Biochemist: The target is the L-amino acid N-acyltransferase YncA from Actinomycetes.

Target sequence: MRAPRADDLPALADLKIAWSAPERTVSLSERTHFIASLARWMADREDRLVCRVAEVDGTLVGMAWLVLDERVPNVDDAHRMTGDVQSVFVLAEHRGHGIGTMLVRSLCEAADAVGARLSVRANDASVPLYRSAGFVAAGALLERRPGAAP

Starting minibinder: MKYEKAEKYLDRGVELADEFANVPSKEEMREALKEMREIMDELGSGFSNPWLSGALRYILNKMAEKLEEKE

Structural biologist: All structures and binding effects here are computed, not measured, and may be mistaken.

Biochemist: The first round changes the binder's L to F at position 10, D to E at 11 and N to D at 49. The old residues touch target A36, R40 and A43 respectively, D11 through a salt bridge. Does this strengthen the predicted hold?

Structural biologist: No, predicted binding gets far weaker. The complex cannot be modelled reliably, and no single mutation can be blamed. The starting design remains the current lead, the basis for each round until something beats it.

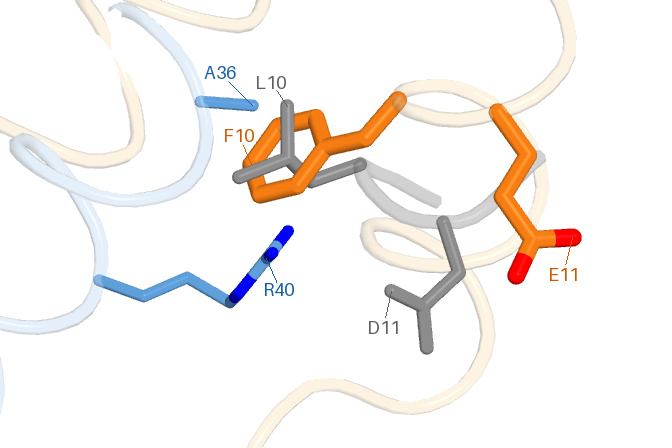
L to F at 10 and D to E at 11 near target A36 and R40, with old side chains gray, new ones orange and target residues blue. Here and below, any dashes link polar atoms that lie close in one sampled model; a bond that most other predictions lack is treated as absent in the text.

Biochemist: Next is E to Y at position 7, in the binder's first helix. The glutamate pairs with target R40 but sits near the like-charged D44. Is this variant expected to bind worse?

Structural biologist: No, about equally. Tyrosine lies against R40 and hydrogen-bonds to D44, while binder L52 loses touch with R40. Relief from repulsion may offset the lost salt bridge.

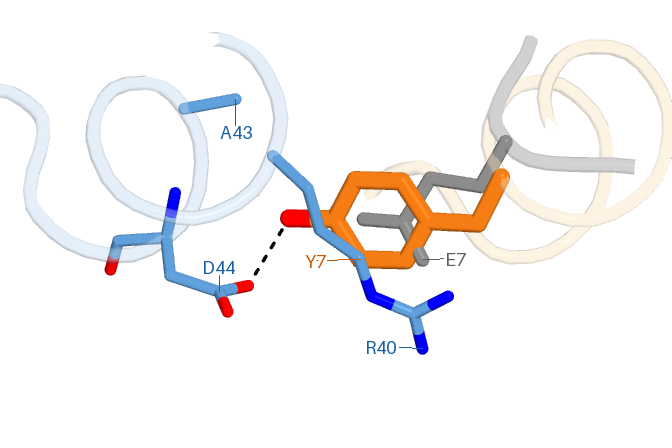
E to Y at 7, with target R40, A43 and D44.

Biochemist: Does L to I at position 10, where leucine rests on target A36, reduce predicted affinity?

Structural biologist: Yes, sharply. Isoleucine still meets A36, and binder K62 gains target L28, so the contacts don't explain it. Branching nearer the backbone may suit this helical site poorly.

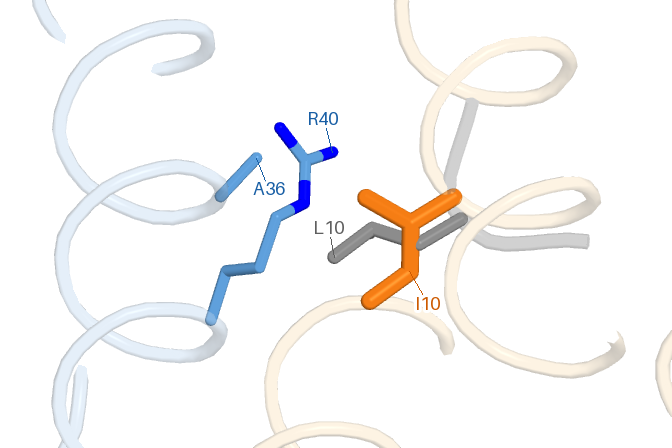
L to I at 10, with target A36 and R40.

Biochemist: Now Y to I at position 3, N to Y at 49 and A to S at 55. Y3 hydrogen-bonds to target E46, N49 touches A43, and A55 grazes L9, I35, A36 and A39. Is the modelled grip stronger?

Structural biologist: No, far weaker, with no dependable structure. Losing the hydrogen bond, adding bulk or placing a hydroxyl among nonpolar residues could each contribute.

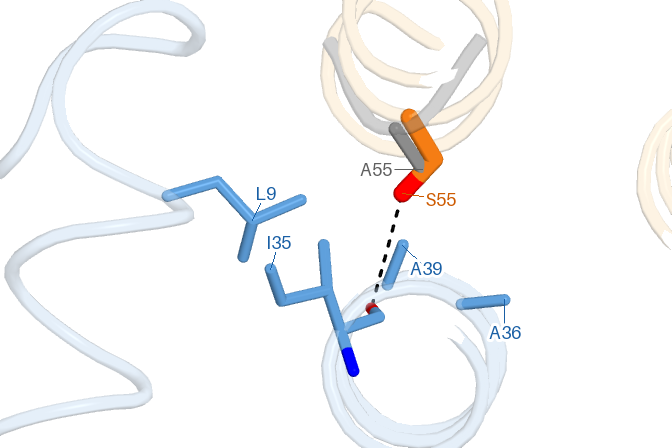
A to S at 55, with target L9, I35, A36 and A39.

Biochemist: Take L to F at position 10 alone, again opposite target A36. Is it predicted to bind worse?

Structural biologist: Yes, much worse. The ring reaches A36 and R40, but binder V14 loses target H33. It may wedge the helix away from the surface.

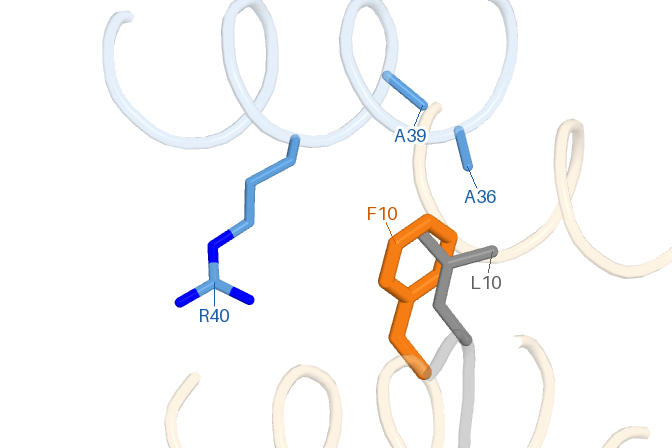
L to F at 10, with target A36, A39 and R40.

Biochemist: G to A at position 54 is in the binder's third helix, where glycine only brushes target A6 and L9. Does it reduce predicted affinity?

Structural biologist: No, it raises it, and this becomes the current lead. The methyl group settles against both residues, probably filling a small nonpolar gap. Alanine also favors a helix more than glycine does.

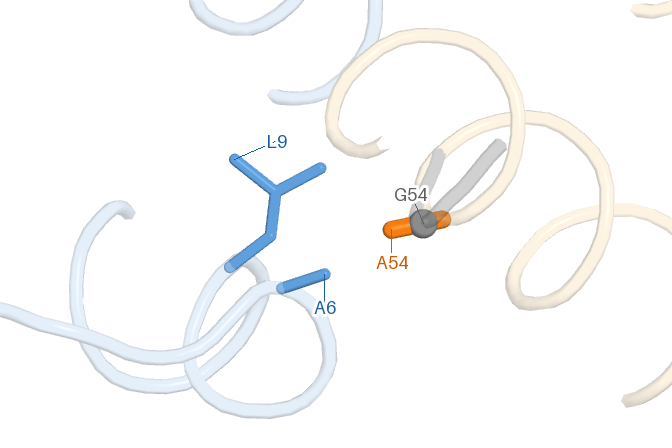
G to A at 54, with target A6 and L9.

Biochemist: On that design come K to R at position 2, E to Y at 7 and L to Y at 52. K2 pairs with target E46, E7 with R40, and L52 contacts A39, R40 and A43. Do they strengthen predicted binding?

Structural biologist: No, it gets weaker. R2 keeps the salt bridge and Y7 touches R40, but Y52 loses A39. The ring may fit badly there, though this round cannot separate the three.

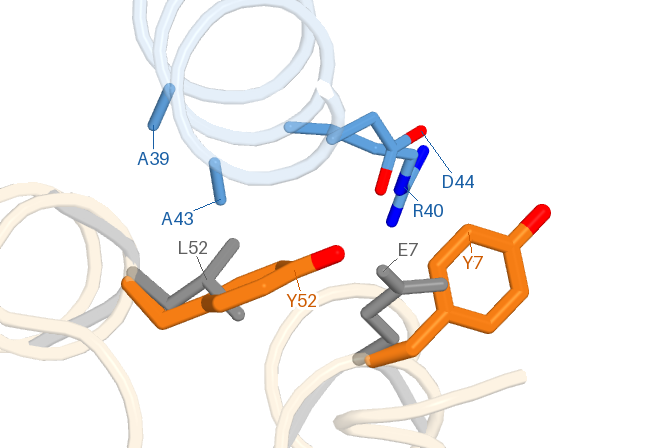
L to Y at 52 and E to Y at 7, with target A39, R40, A43 and D44.

Biochemist: What about A to N at position 54, replacing the methyl against target A6 and L9? Is modelled binding worse?

Structural biologist: Yes, worse. Asparagine touches A6 and D7 but leaves L9. The gap seems to suit something small and nonpolar, so alanine stays.

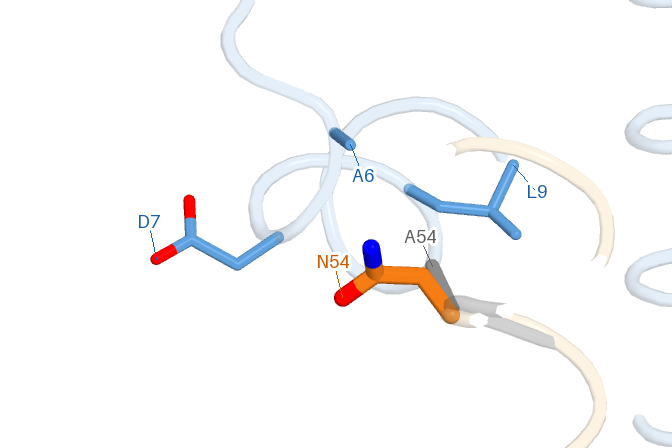
A to N at 54, with target A6, D7 and L9.

Biochemist: Does P to K at position 50, where proline just skims target A6, reduce computed affinity?

Structural biologist: No, it leaves it about as is. Lysine rests against A6 and binder N49 hydrogen-bonds to target E46, but binder K2 and Y3 lose contacts with E46. These may cancel, and the current lead stands.

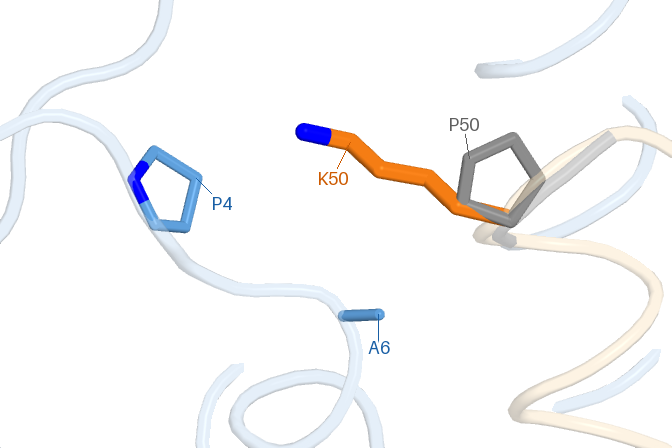
P to K at 50, with target P4 and A6.

Biochemist: E to I at position 7 replaces the glutamate between target R40 and D44. Does it tighten the predicted hold?

Structural biologist: No, that stays roughly where it was, so it isn't adopted. Isoleucine lies along R40, with the salt bridge, a backbone hydrogen bond and the repulsion from D44 all gone. The charge appears dispensable.

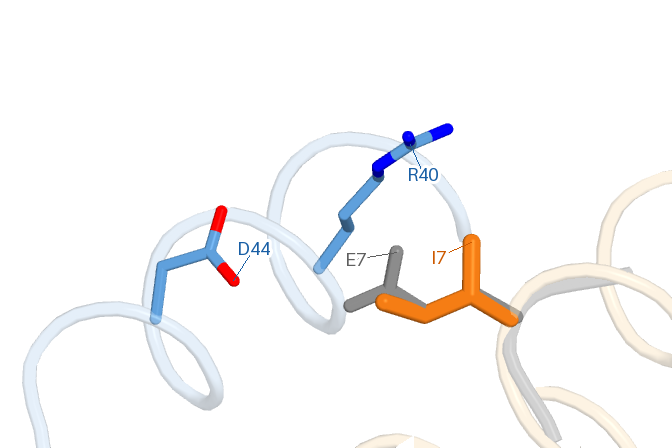
E to I at 7, with target R40 and D44.

Biochemist: With L to R at position 10, giving up the leucine on target A36, is the variant expected to bind worse?

Structural biologist: Yes, far worse, and no convincing complex emerges. A long, positive side chain is plausibly unwelcome in a snug spot near target R40.

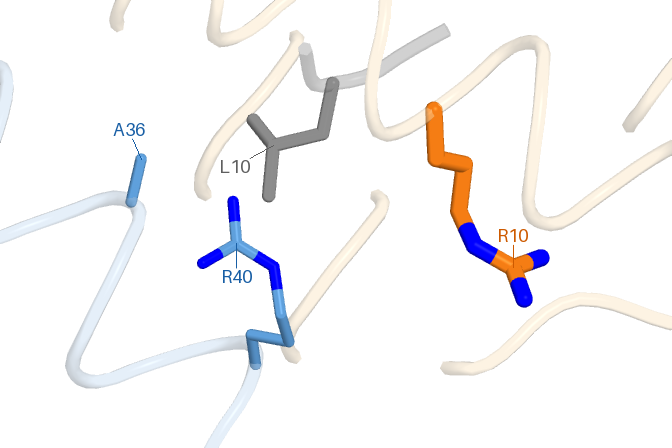
L to R at 10, with target A36 and R40.

Biochemist: Now L to V at position 10, W to Y at 51 and I to V at 59. L10 meets target A36, W51 spans P4, R5, A6, L9, A39 and M42, and I59 touches T32. Does predicted affinity fall?

Structural biologist: Yes, greatly. V10 keeps A36, Y51 swaps its packing against P4 for a hydrogen bond to that residue's backbone, and V59 hardly reaches T32. All three shrink, perhaps loosening the fit, but their shares are unknown.

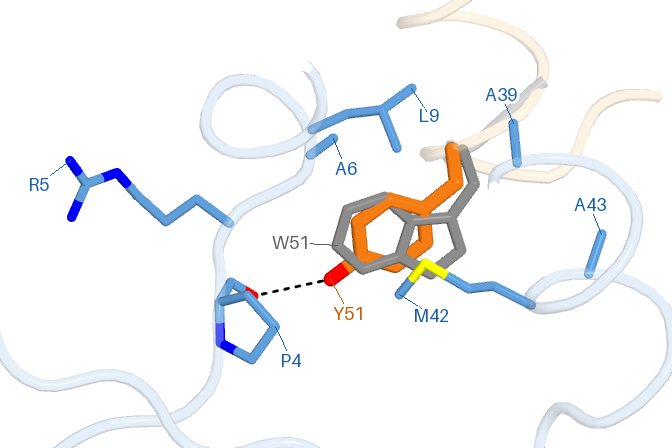
W to Y at 51, with target P4, R5, A6, L9, A39, M42 and A43.

Biochemist: Consider Y to D at position 58. The tyrosine lies across target P10, R31, T32 and I35 and hydrogen-bonds to R31. Does the mutation strengthen modelled binding?

Structural biologist: No, it is about unchanged, and tyrosine stays. Aspartate keeps P10 and I35 and forms a salt bridge with R31. Binder V14, A55 and K62 gain target T32, I35 and L28 respectively, which may help compensate for the ring.

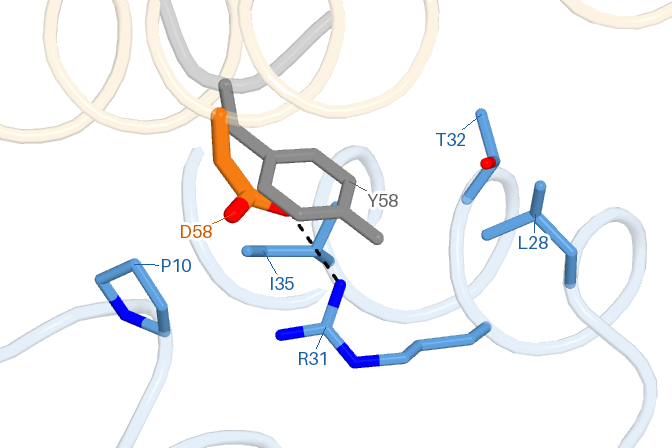
Y to D at 58, with target P10, L28, R31, T32 and I35.

Biochemist: A to N at position 55 alters the residue lightly touching target L9, I35, A36 and A39. Is predicted binding worse?

Structural biologist: Yes, much worse, with no trustworthy placement of the binder. Those light contacts may mark a cramped, nonpolar space that cannot take an amide.

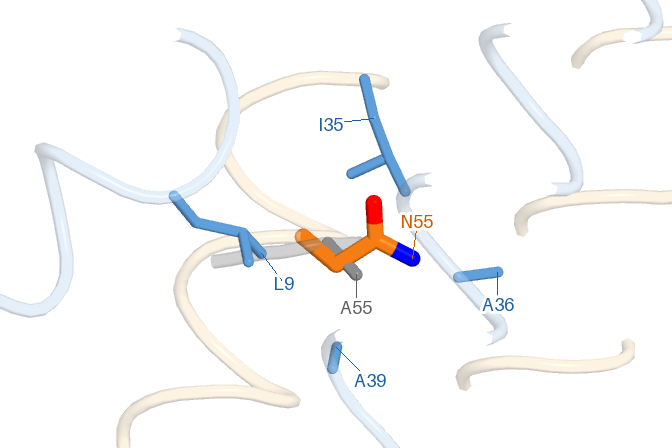
A to N at 55, with target L9, I35, A36 and A39.

Biochemist: Does E to W at position 7, replacing the salt bridge partner of target R40, reduce expected affinity?

Structural biologist: Yes, it does. Tryptophan touches R40, as binder L10 now does too. Since tyrosine and isoleucine are tolerated, bulk is a likelier cause than lost charge.

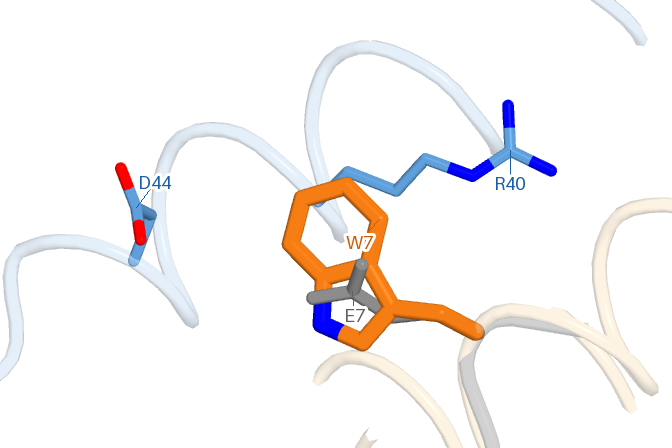
E to W at 7, with target R40 and D44.

Biochemist: Next come E to K at position 7, D to A at 41 and N to Q at 49. E7 pairs with target R40, D41 has no steady partner on the target, and N49 touches A43. Is the predicted hold stronger?

Structural biologist: No, weaker. K7 pairs with D44 but faces the positive R40. Q49 hydrogen-bonds to E46, which binder K2 and Y3 both lose, Y3 moving to A43 and D44. Repulsion or this rearrangement could be responsible.

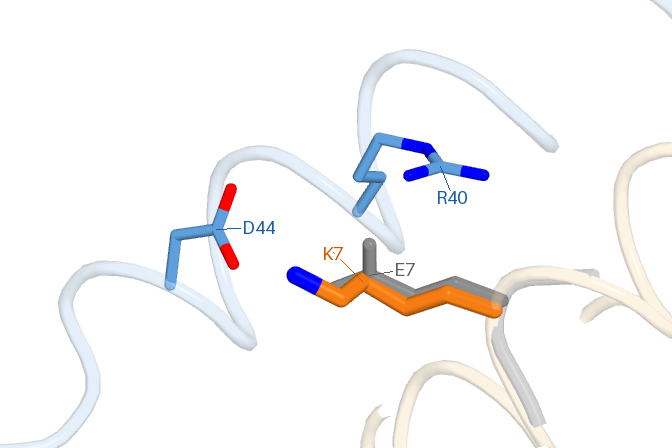
E to K at 7, with target R40 and D44.

Biochemist: This round combines E to I at position 7, P to K at 50 and L to I at 52. E7 pairs with target R40, P50 skims A6, and L52 contacts A39, R40 and A43. Is it expected to bind worse?

Structural biologist: No, better, and all three join A54 in the current lead. I7 lies against R40, K50 against A6, and I52 against only A43. The contacts don't explain the gain. The first two are neutral singly and I52 is never tried alone, so it could be I52 or the combination.

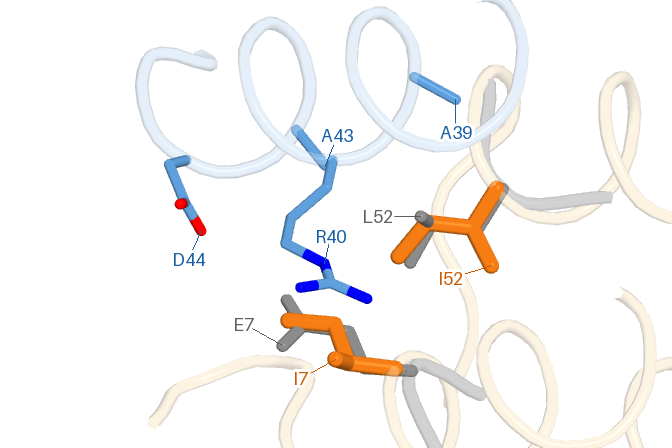
L to I at 52 and E to I at 7, with target A39, R40, A43 and D44.

Biochemist: Does M to S at position 1, where methionine makes no lasting target contact, reduce predicted affinity?

Structural biologist: No, it stays about level, and methionine is kept. Serine hydrogen-bonds to target D44 and binder Y3 gains A43, but contacts at a flexible chain end probably add little.

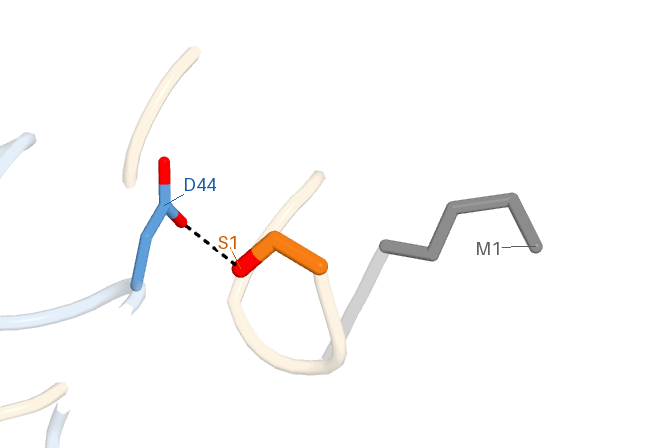
M to S at 1, with target D44.

Biochemist: Then I to A at position 7, N to I at 49 and K to E at 50, where the old residues touch target R40, A43 and A6 respectively. Do these strengthen modelled binding?

Structural biologist: No, it becomes far weaker. A7 makes only a backbone hydrogen bond with R40, I49 has no steady partner, and E50 scarcely reaches A6. Binder K2 also loses its salt bridge to target E46. The losses may add up, but none is isolated.

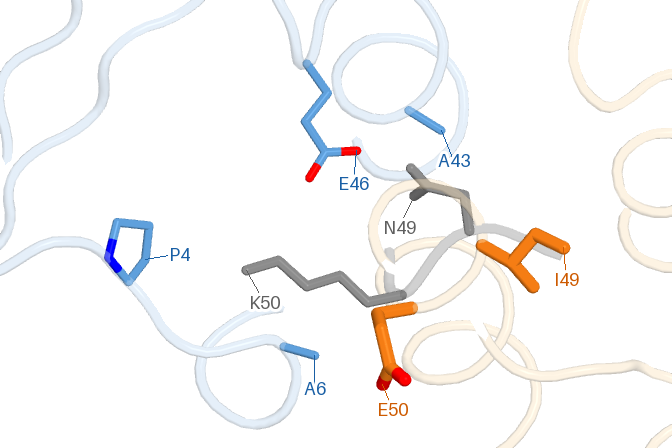
K to E at 50 and N to I at 49, with target P4, A6, A43 and E46.

Biochemist: Which design comes out best overall?

Structural biologist: The one carrying I7, K50, I52 and A54. It is predicted to bind far better than the start, with a confidently modelled interface.

Final sequence: MKYEKAIKYLDRGVELADEFANVPSKEEMREALKEMREIMDELGSGFSNKWISAALRYILNKMAEKLEEKE

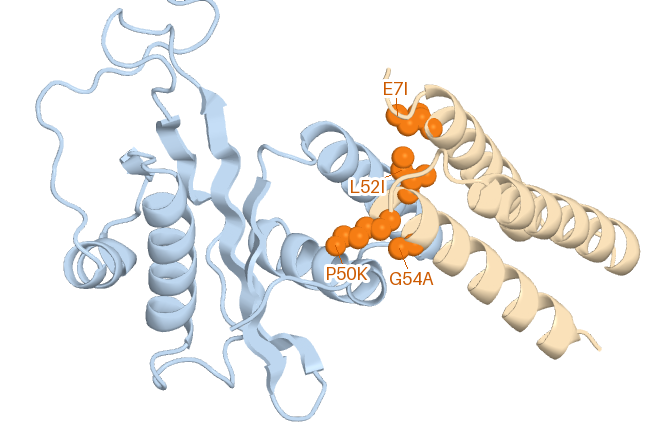
The whole final complex, with the target pale blue, the binder pale orange and side chains that differ from the start as orange spheres.

Biochemist: So what does this target want from a binder?

Structural biologist: The predictions favor closely fitted nonpolar side chains: leucine at 10 against target A36, alanine at 54 against A6 and L9, and alanine at 55. Binder W51 covers a broad patch, and I59 meets target T32, though neither is tested alone. Isoleucine at 52 is favored in company with I7 and K50.

Around these, binder K2 and Y3 engage target E46, D11 pairs with R40, V14 and D18 meet H33, and R57 pairs with D7, although their individual worth is unknown. Position 7 accepts glutamate, tyrosine or isoleucine beside target R40, and 58 accepts tyrosine or aspartate beside R31.

The predictions argue against replacing L10, even with isoleucine, against asparagine at 54 or 55, and against tryptophan at 7. Every round changing N49 also fares worse, though always alongside other mutations.